# Refining a minibinder against a Flavobacteriales esterase domain

The surface this binder covers is a largely hydrophobic strand, the loop leading into it, and the helices that flank it. It belongs to an SGNH hydrolase-type esterase domain-containing protein from Flavobacteriales. All structures and outcomes here are computed, and none has been checked by experiment.

Target sequence: MTNCLFFGDSITYGVYDGILGGWVDNLKKYCHWRYCNDDSKEVSIFNMGIGGETTEGLIKRFDVEFVARKSPFDNLIFLCYHLIY

Starting minibinder, 92 residues: MSLIDLIEAALEIFPASEGITDVSIEDRDGNRFRIKIRLSNGATITLHMSVRYSSDGDERNAIVAVRLSNDDDEDYDEVDEILFEQAQSFPN

Structure prediction before any mutation:
Amino acid sequence: MTNCLFFGDSITYGVYDGILGGWVDNLKKYCHWRYCNDDSKEVSIFNMGIGGETTEGLIKRFDVEFVARKSPFDNLIFLCYHLIY
Amino acid sequence: MSLIDLIEAALEIFPASEGITDVSIEDRDGNRFRIKIRLSNGATITLHMSVRYSSDGDERNAIVAVRLSNDDDEDYDEVDEILFEQAQSFPN
């Protein structure tokens, strides 16, 4: 099992002006559909976005939230921040 | 693991995801990627990804700095390095 954790701000969270939903949430729906329909490799998508968050916020929560969700095998950690400290 | 597995999932988004009509991937130098996502309204979202790998026993981690852009890429390597440093200050 591969776990993909998307940390970031409002773009990761999926705040939009009437568009088709956040890109992370759409990827999650696709990966779930693919696993249920064609028995593909399981990929778990975690939307960890927080609106308005900066890398200062990431530092405070990364260890606890990553450990709580990590796979003992493969992990992808996406850092999608527009506000850097 | 596999960043390749995530890229494969992104390539297959088209049939299953309303609003995404095309995904293309450019491998720029083995650990930097540009992923272009075309939406049904004609807009294009570009993801600039820089990847660093690590391992701890059987655990394999890929840390990916992701930036969104509406135009041709601007080199933000300095921003990527700041993101990597902050993530590397914690255990994987």
């Amino acid at each position: 099992m591969t776990n993909c954790l998307f940390f970031g701000d409002s773009i990761t969270y999926g705040v939009y002006d009437g568009i088709l939903g956040g890109w992370v949430d759409n990827l999650k729906k696709y990966c779930h559909w693919r696993y249920c329909n064609d028995d593909s490799k399981e990929v778990s998508i975690f939307n960890m976005g927080i609106g308005g968050e900066t890398t200062e916020g990431l530092i405070k929560r990364f260890d606890v939230e990553f450990v709580a969700r990590k796979s003992p095998f493969d992990n992808l950690i996406f850092l999608c921040y527009h506000l850097i400290y | 693991m596999s960043l390749i597995d995530l890229i494969e999932a992104a390539l297959e988004i088209f049939p299953a995801s309303e609003g995404i009509t095309d995904v293309s991937i450019e491998d720029r130098d083995g650990n930097r990627f540009r992923i272009k996502i075309r939406l049904s309204n004609g807009a294009t979202i570009t993801l600039h990804m820089s990847v660093r790998y690590s391992s701890d026993g059987d655990e394999r981690n890929a840390i990916v700095a992701v930036r969104l852009s509406n135009d041709d890429d601007e080199d933000y390597d300095e921003v990527d390095e700041i993101l990597f440093e902050q993530a590397q200050s914690f255990p994987n």

At the start, binder strand 4 pairs with the target backbone from F73 to L79. Binder helix 1 lies against target L27, Y30, L76 and F78, while helix 2 and the loop after it reach target T55, I59 and F62. Each design is made from, and compared with, the best one so far, called the template. Changed positions always belong to the binder.

## 1. Positions 6, 16 and 83

Changing L to M at position 6, A to I at position 16 and L to I at position 83 decreases predicted affinity. Binder M6 leaves target L27 and F78 for V43, binder I83 adds target Y81 to its contact with L79, and position 16 has no steady partner either way. Losing the leucine's hydrophobic packing at position 6 may matter, but the whole binder shifts and no change is isolated. The starting design remains the template.

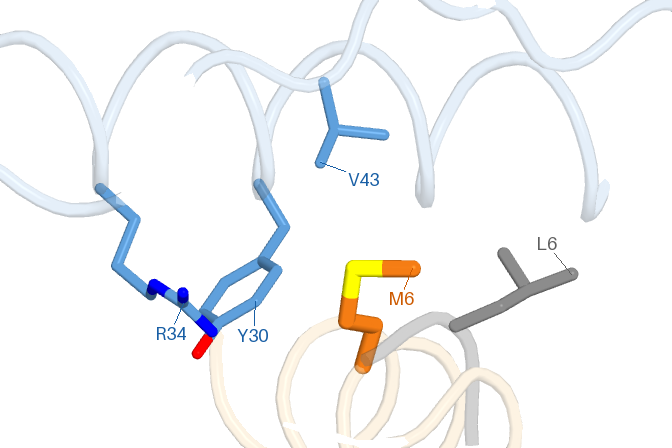
L to M at position 6, with the old binder laid onto the new pose, the old side chain gray, the new one orange, and target Y30, R34 and V43 blue. Only one of the repeated predictions is pictured each time, with dashes for its possible hydrogen bonds; the description keeps to bonds found in a majority of the models.

## 2. Positions 10, 12 and 47

With A to M at position 10, E to Q at position 12 and L to F at position 47, predicted affinity increases. The old residues offer little beyond a glancing contact between binder E12 and target Y30. Now M10 rests on target W23 and L27, Q12 on target Y30, and F47 on target W23. Binder L39 and I45 also reach target I19 and L20, respectively. Fuller coverage of this nonpolar patch is the likely benefit, and all three changes enter the template.

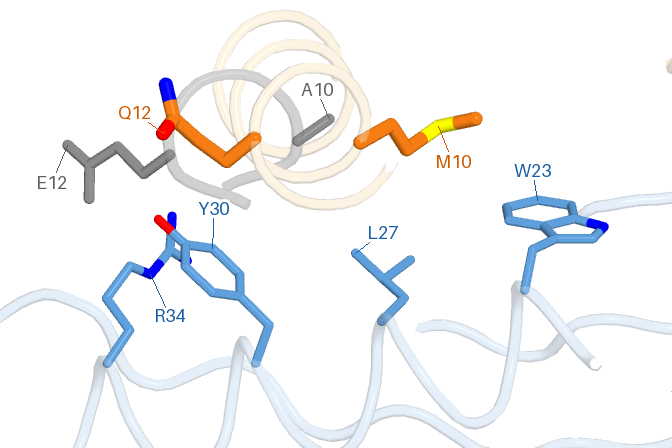
A to M at position 10 and E to Q at position 12, with target W23, L27, Y30 and R34.

## 3. Positions 13, 17 and 90

This design combines I to V at position 13, S to M at position 17 and F to V at position 90, and predicted affinity rises. V13 keeps the contacts with target N26, L27 and Y30. M17 reaches target W23, where serine had no steady partner. V90 gives up target L58 and I59, keeps F62 and adds D63. A flexible, nonpolar methionine against the tryptophan ring plausibly helps, though its share cannot be separated. All three changes are carried forward.

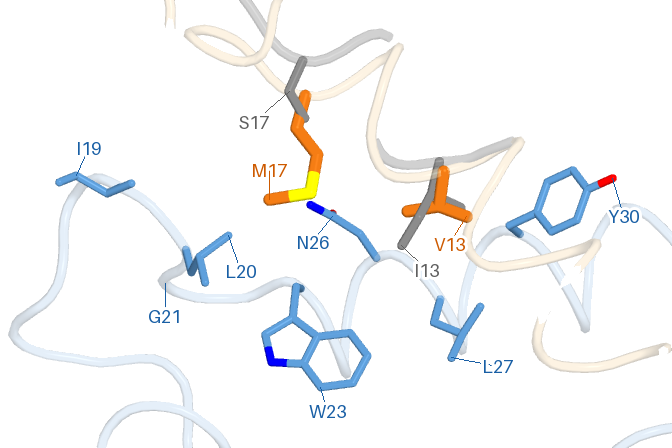
I to V at position 13 and S to M at position 17, with target residues including W23, N26, L27 and Y30.

## 4. Position 82

Changing I to F at position 82 leaves predicted affinity about the same. The side chain moves from target I84 to T55. Elsewhere, binder M17 gains target N26, while strand 4 loses packing against target L76 and I77. The gains and losses appear to cancel, and the template keeps isoleucine.

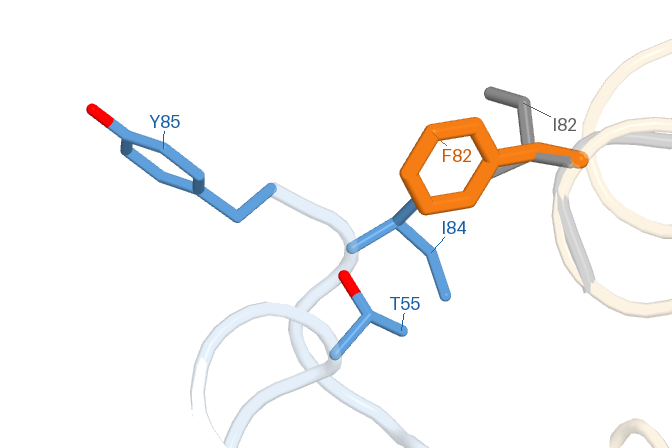
I to F at position 82, with target T55, I84 and Y85.

## 5. Positions 49 and 60

After M to V at position 49 and R to D at position 60, predicted affinity falls. Position 60 keeps its backbone hydrogen bonds to target F73 and N75, but its salt bridge with target D74 becomes a close encounter between negative charges. V49 also loses methionine's light touch on target F78. Repulsion is the more obvious suspect, although both changes may contribute. Neither is kept.

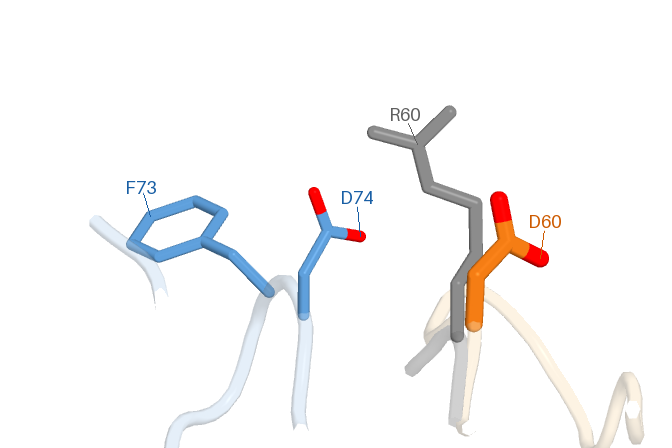
R to D at position 60, with target F73 and D74.

## 6. Positions 10 and 90

Pairing M to Q at position 10 with V to A at position 90 lowers predicted affinity. Polar Q10 only grazes target L27, whereas methionine covered both W23 and L27. The short A90 loses target F62 and D63, and helix 1 sheds contacts with target F6, Y30 and R34. Reduced packing at either site could explain the result. The template stands.

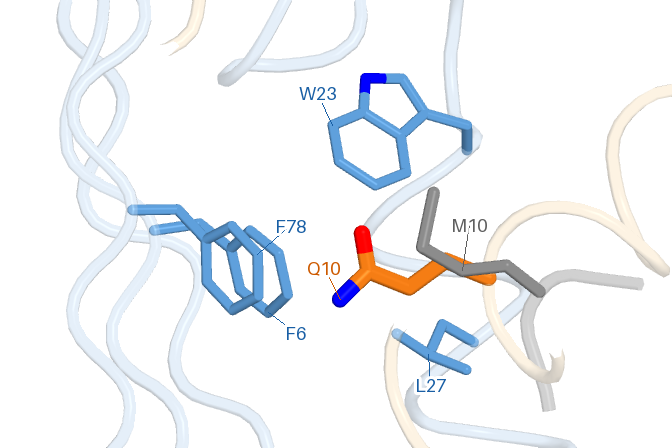
M to Q at position 10, with target F6, W23, L27 and F78.

## 7. Position 67

A single change, R to N at position 67, increases predicted affinity. Arginine hydrogen-bonds to the backbone of target Y81, while asparagine has no steady target contact in this model. Binder L83 gains packing against target Y81, and binder V64 loses target F78. These contacts do not explain the gain. N67 joins the template.

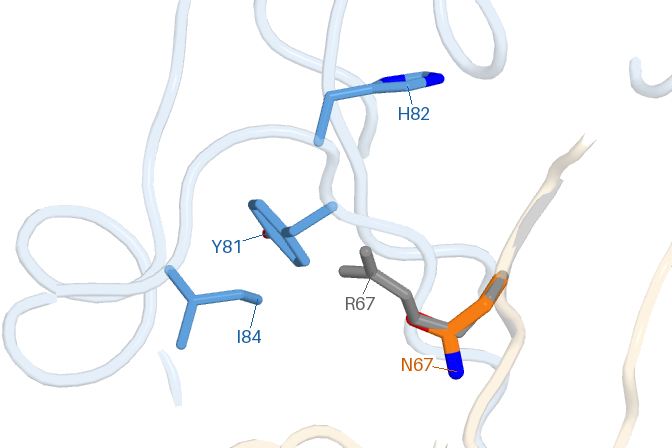
R to N at position 67, with target Y81, H82 and I84.

## 8. Positions 59 and 62

With E to P at position 59 and A to P at position 62, predicted affinity decreases. P59 loses the salt bridge to target K70 and the packing against K70 and P72. P62 touches target L76 and keeps backbone pairing with I77, but loses it with N75. Binder R60 also loses its backbone bond to target F73. Proline has no amide hydrogen to donate, so it probably frays this end of the paired strands. Both changes are dropped.

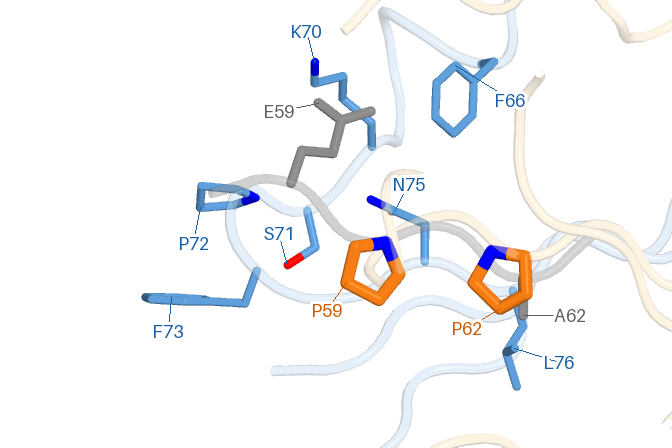
E to P at position 59 and A to P at position 62, with target residues including K70, P72, N75 and L76.

## 9. Positions 39 and 58

Changing L to M at position 39 and D to T at position 58 makes little difference to predicted affinity. M39 firms up a faint contact with target I19. T58 hydrogen-bonds to the backbone of target P72 and leans on F73, both of which aspartate only brushed. Packing around target L76 and F78 is reshuffled, with losses that may offset these gains. The template is unchanged.

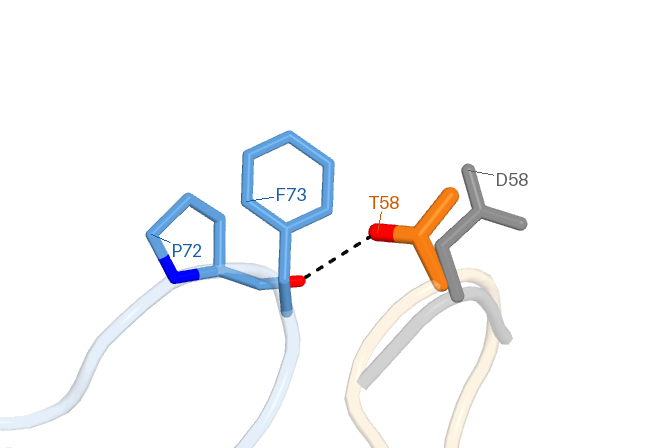
D to T at position 58, with target P72 and F73.

## 10. Position 39

With L to D at position 39 alone, predicted affinity holds roughly steady. Aspartate sits against target I19, which leucine hardly reaches, and binder V64 regains target F78. Since designs with leucine, methionine and aspartate fare alike, this position seems tolerant of quite different chemistry. Leucine stays.

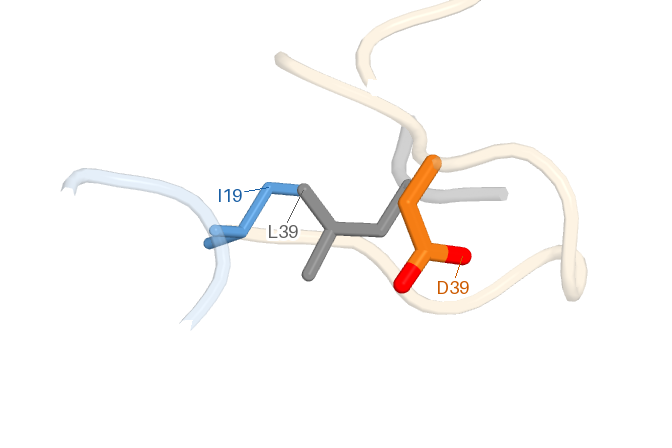
L to D at position 39, with target I19.

## 11. Positions 14 and 65

Together, F to V at position 14 and A to S at position 65 decrease predicted affinity sharply. Binder F14 lies against target W23, and valine loses that contact. Binder F47 also comes away from target W23 and F78, and binder L6 from target L27. Position 65 just brushes target L79 before and after. The likeliest cause is a breakup of the aromatic cluster around the tryptophan, though serine's effect is not tested separately. Neither change is kept.

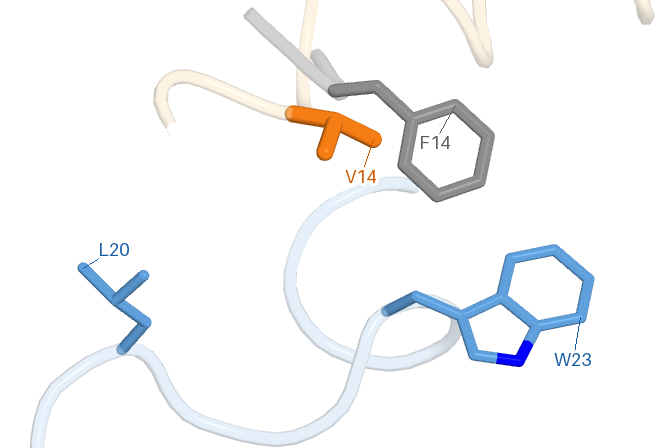
F to V at position 14, with target L20 and W23.

## 12. Position 83

Changing L to Y at position 83 reduces predicted affinity. Leucine nestles among target L79, Y81 and I84. Tyrosine keeps only Y81 of these, hydrogen-bonds to its backbone and reaches target T55. Meanwhile, binder N61 loses packing with target I77, and binder A87 with target F62. The larger ring may disturb the fit of helix 2 by more than a new hydrogen bond repays. The template retains leucine.

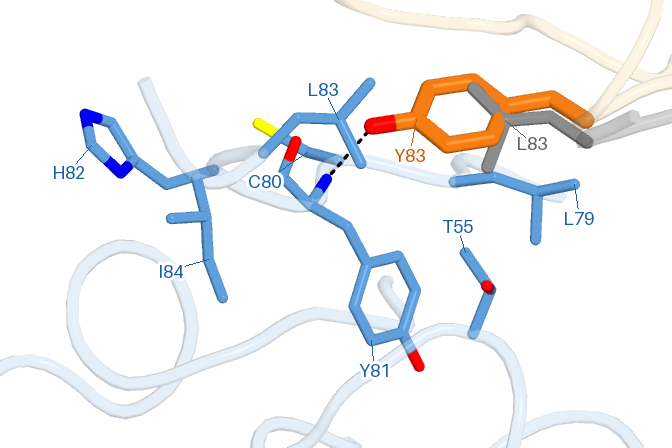
L to Y at position 83, with target residues including T55, L79, Y81 and I84.

## 13. Positions 3 and 82

When L to V at position 3 accompanies I to R at position 82, predicted affinity increases. V3 loosens the contact with target L76, while nearby binder M1 gains target T2 and V43. R82 trades target I84 for a salt bridge with E56 and packing against I59, although binder D5 loses its salt bridge to target R34. Arginine offers both a positive tip and a nonpolar stem, which may suit this spot better than isoleucine or the phenylalanine of design 4. The new contacts at the binder's N terminus could also contribute, and both changes enter the template.

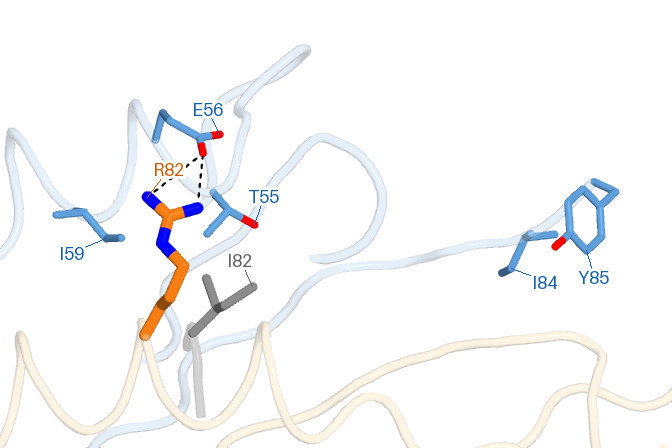
I to R at position 82, with target T55, E56, I59, I84 and Y85.

## 14. Positions 74 and 76

The loop changes E to L at position 74 and Y to D at position 76 bring a decrease in predicted affinity. Position 74 has no steady target contact in either form. Binder Y76 covers target L83, which the small, charged aspartate fails to do, and binder V79 and D80 both lose target Y81. The tyrosine may help seat this loop and the adjoining helix. The template stays as it is.

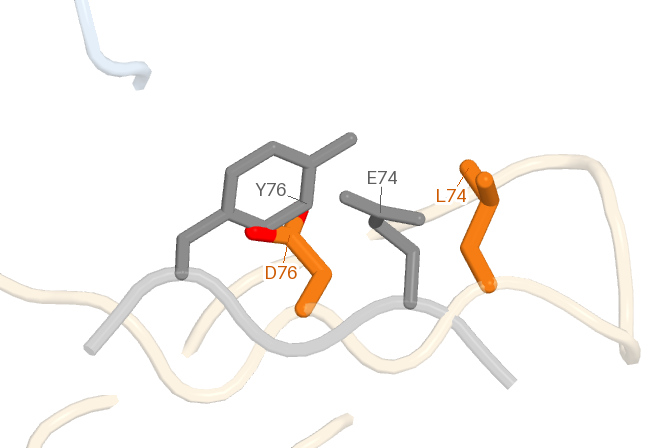
Y to D at position 76 and E to L at position 74, with the old binder laid onto the new pose and no target residue close enough to draw.

## 15. Position 61

On its own, N to V at position 61 causes a large decrease in predicted affinity. Valine preserves packing against target I77 but cannot make asparagine's side-chain hydrogen bond to target N75. The backbone bond between binder R60 and target F73 also disappears, as does some more distant packing. This suggests that asparagine helps hold the paired strands in place, and the template keeps it.

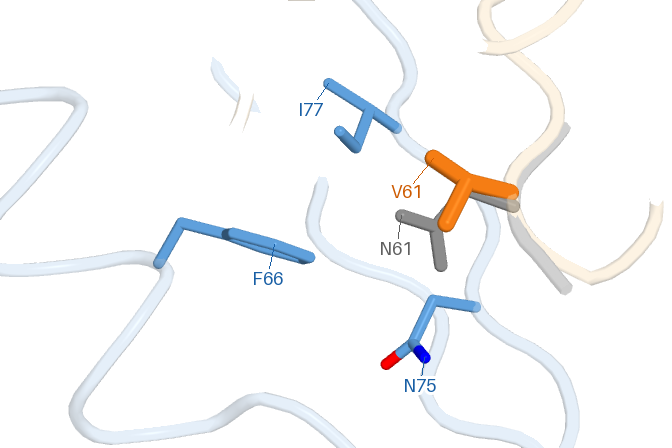
N to V at position 61, with target F66, N75 and I77.

## 16. Positions 68, 83 and 87

With L to F at position 68, L to Q at position 83 and A to S at position 87, predicted affinity drops steeply. F68 keeps target H82 and adds L20 and C80, but loses backbone pairing with target Y81 and L83. Binder V66 loses its bond to target Y81 too. Q83 merely skims target I59, where leucine contacted T55, I59, L79 and Y81, and S87 loses target F62. New packing by binder F84 apparently cannot make up for shorter strand pairing and a more polar helix face. All three changes are discarded.

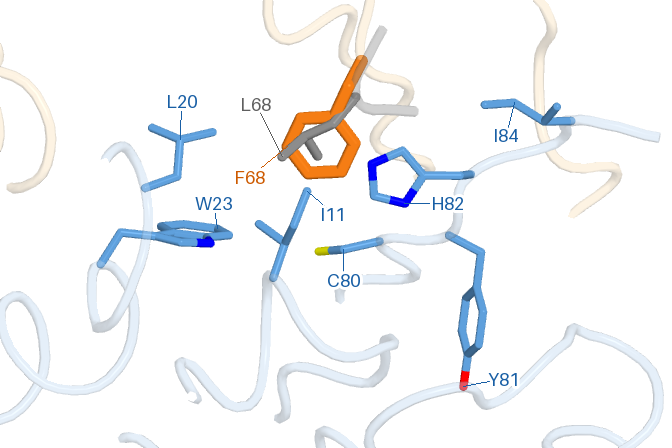
L to F at position 68, with target residues including L20, C80, Y81 and H82.

## 17. Position 61

Changing N to I at position 61 greatly decreases predicted affinity. Isoleucine keeps target I77 and adds F66, yet the hydrogen bond to target N75 is lost, along with binder R60's backbone bond to target F73. The same losses occur with valine, so extra hydrophobic contact seems a poor substitute for this polar link. The change is not kept.

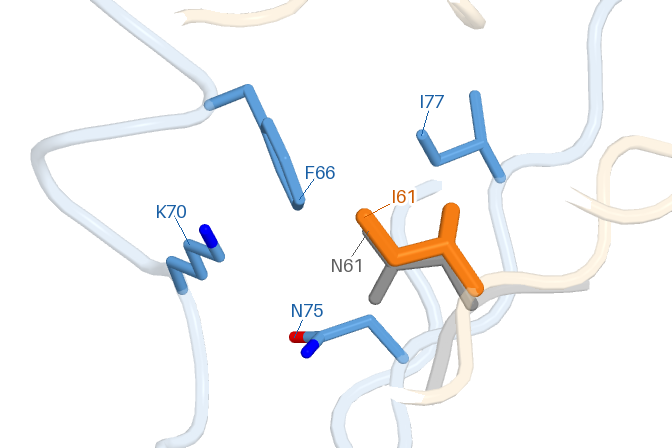
N to I at position 61, with target F66, K70, N75 and I77.

## The final design

Design 13 is the best overall, with a confidently modelled interface and far higher predicted affinity than the start. It carries the changes of designs 2, 3, 7 and 13, which give the binder V3, M10, Q12, V13, M17, F47, N67, R82 and V90.

Final sequence: MSVIDLIEAMLQVFPAMEGITDVSIEDRDGNRFRIKIRLSNGATITFHMSVRYSSDGDERNAIVAVNLSNDDDEDYDEVDERLFEQAQSVPN

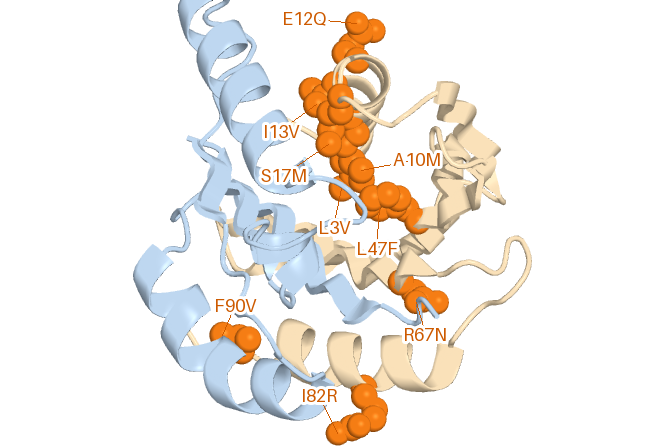
The whole final complex, with the target pale blue, the binder pale orange and the side chains that differ from the start as orange spheres.

## What this target wants from a binder

The predictions favor a binder strand, positions 60 to 68, that pairs with the target backbone from F73 to L83. The clearest side-chain preference is asparagine at position 61, hydrogen-bonded to target N75. Beside it, the favored designs match charges, with binder E59 facing target K70 and binder R60 facing target D74.

On one flank, they favor large nonpolar side chains around target W23: methionine at positions 10 and 17, and phenylalanine at 14 and 47. Binder L6 and V13 extend that cover over target L27, Y30 and F78. On the other flank, they favor leucine at position 83, arginine at 82 near target E56, tyrosine at 76, and nonpolar residues at 87 and 90 against target F62. Apart from position 83, these flanking preferences rest on combined changes and are less certain. Asparagine is preferred to arginine at position 67 for no evident reason, while position 39 is permissive.

The predictions argue against prolines in the pairing strand, a negative charge at position 60, and branched hydrophobic residues at 61. They also disfavor small or polar replacements around target W23, and added bulk that comes at the cost of backbone hydrogen bonds.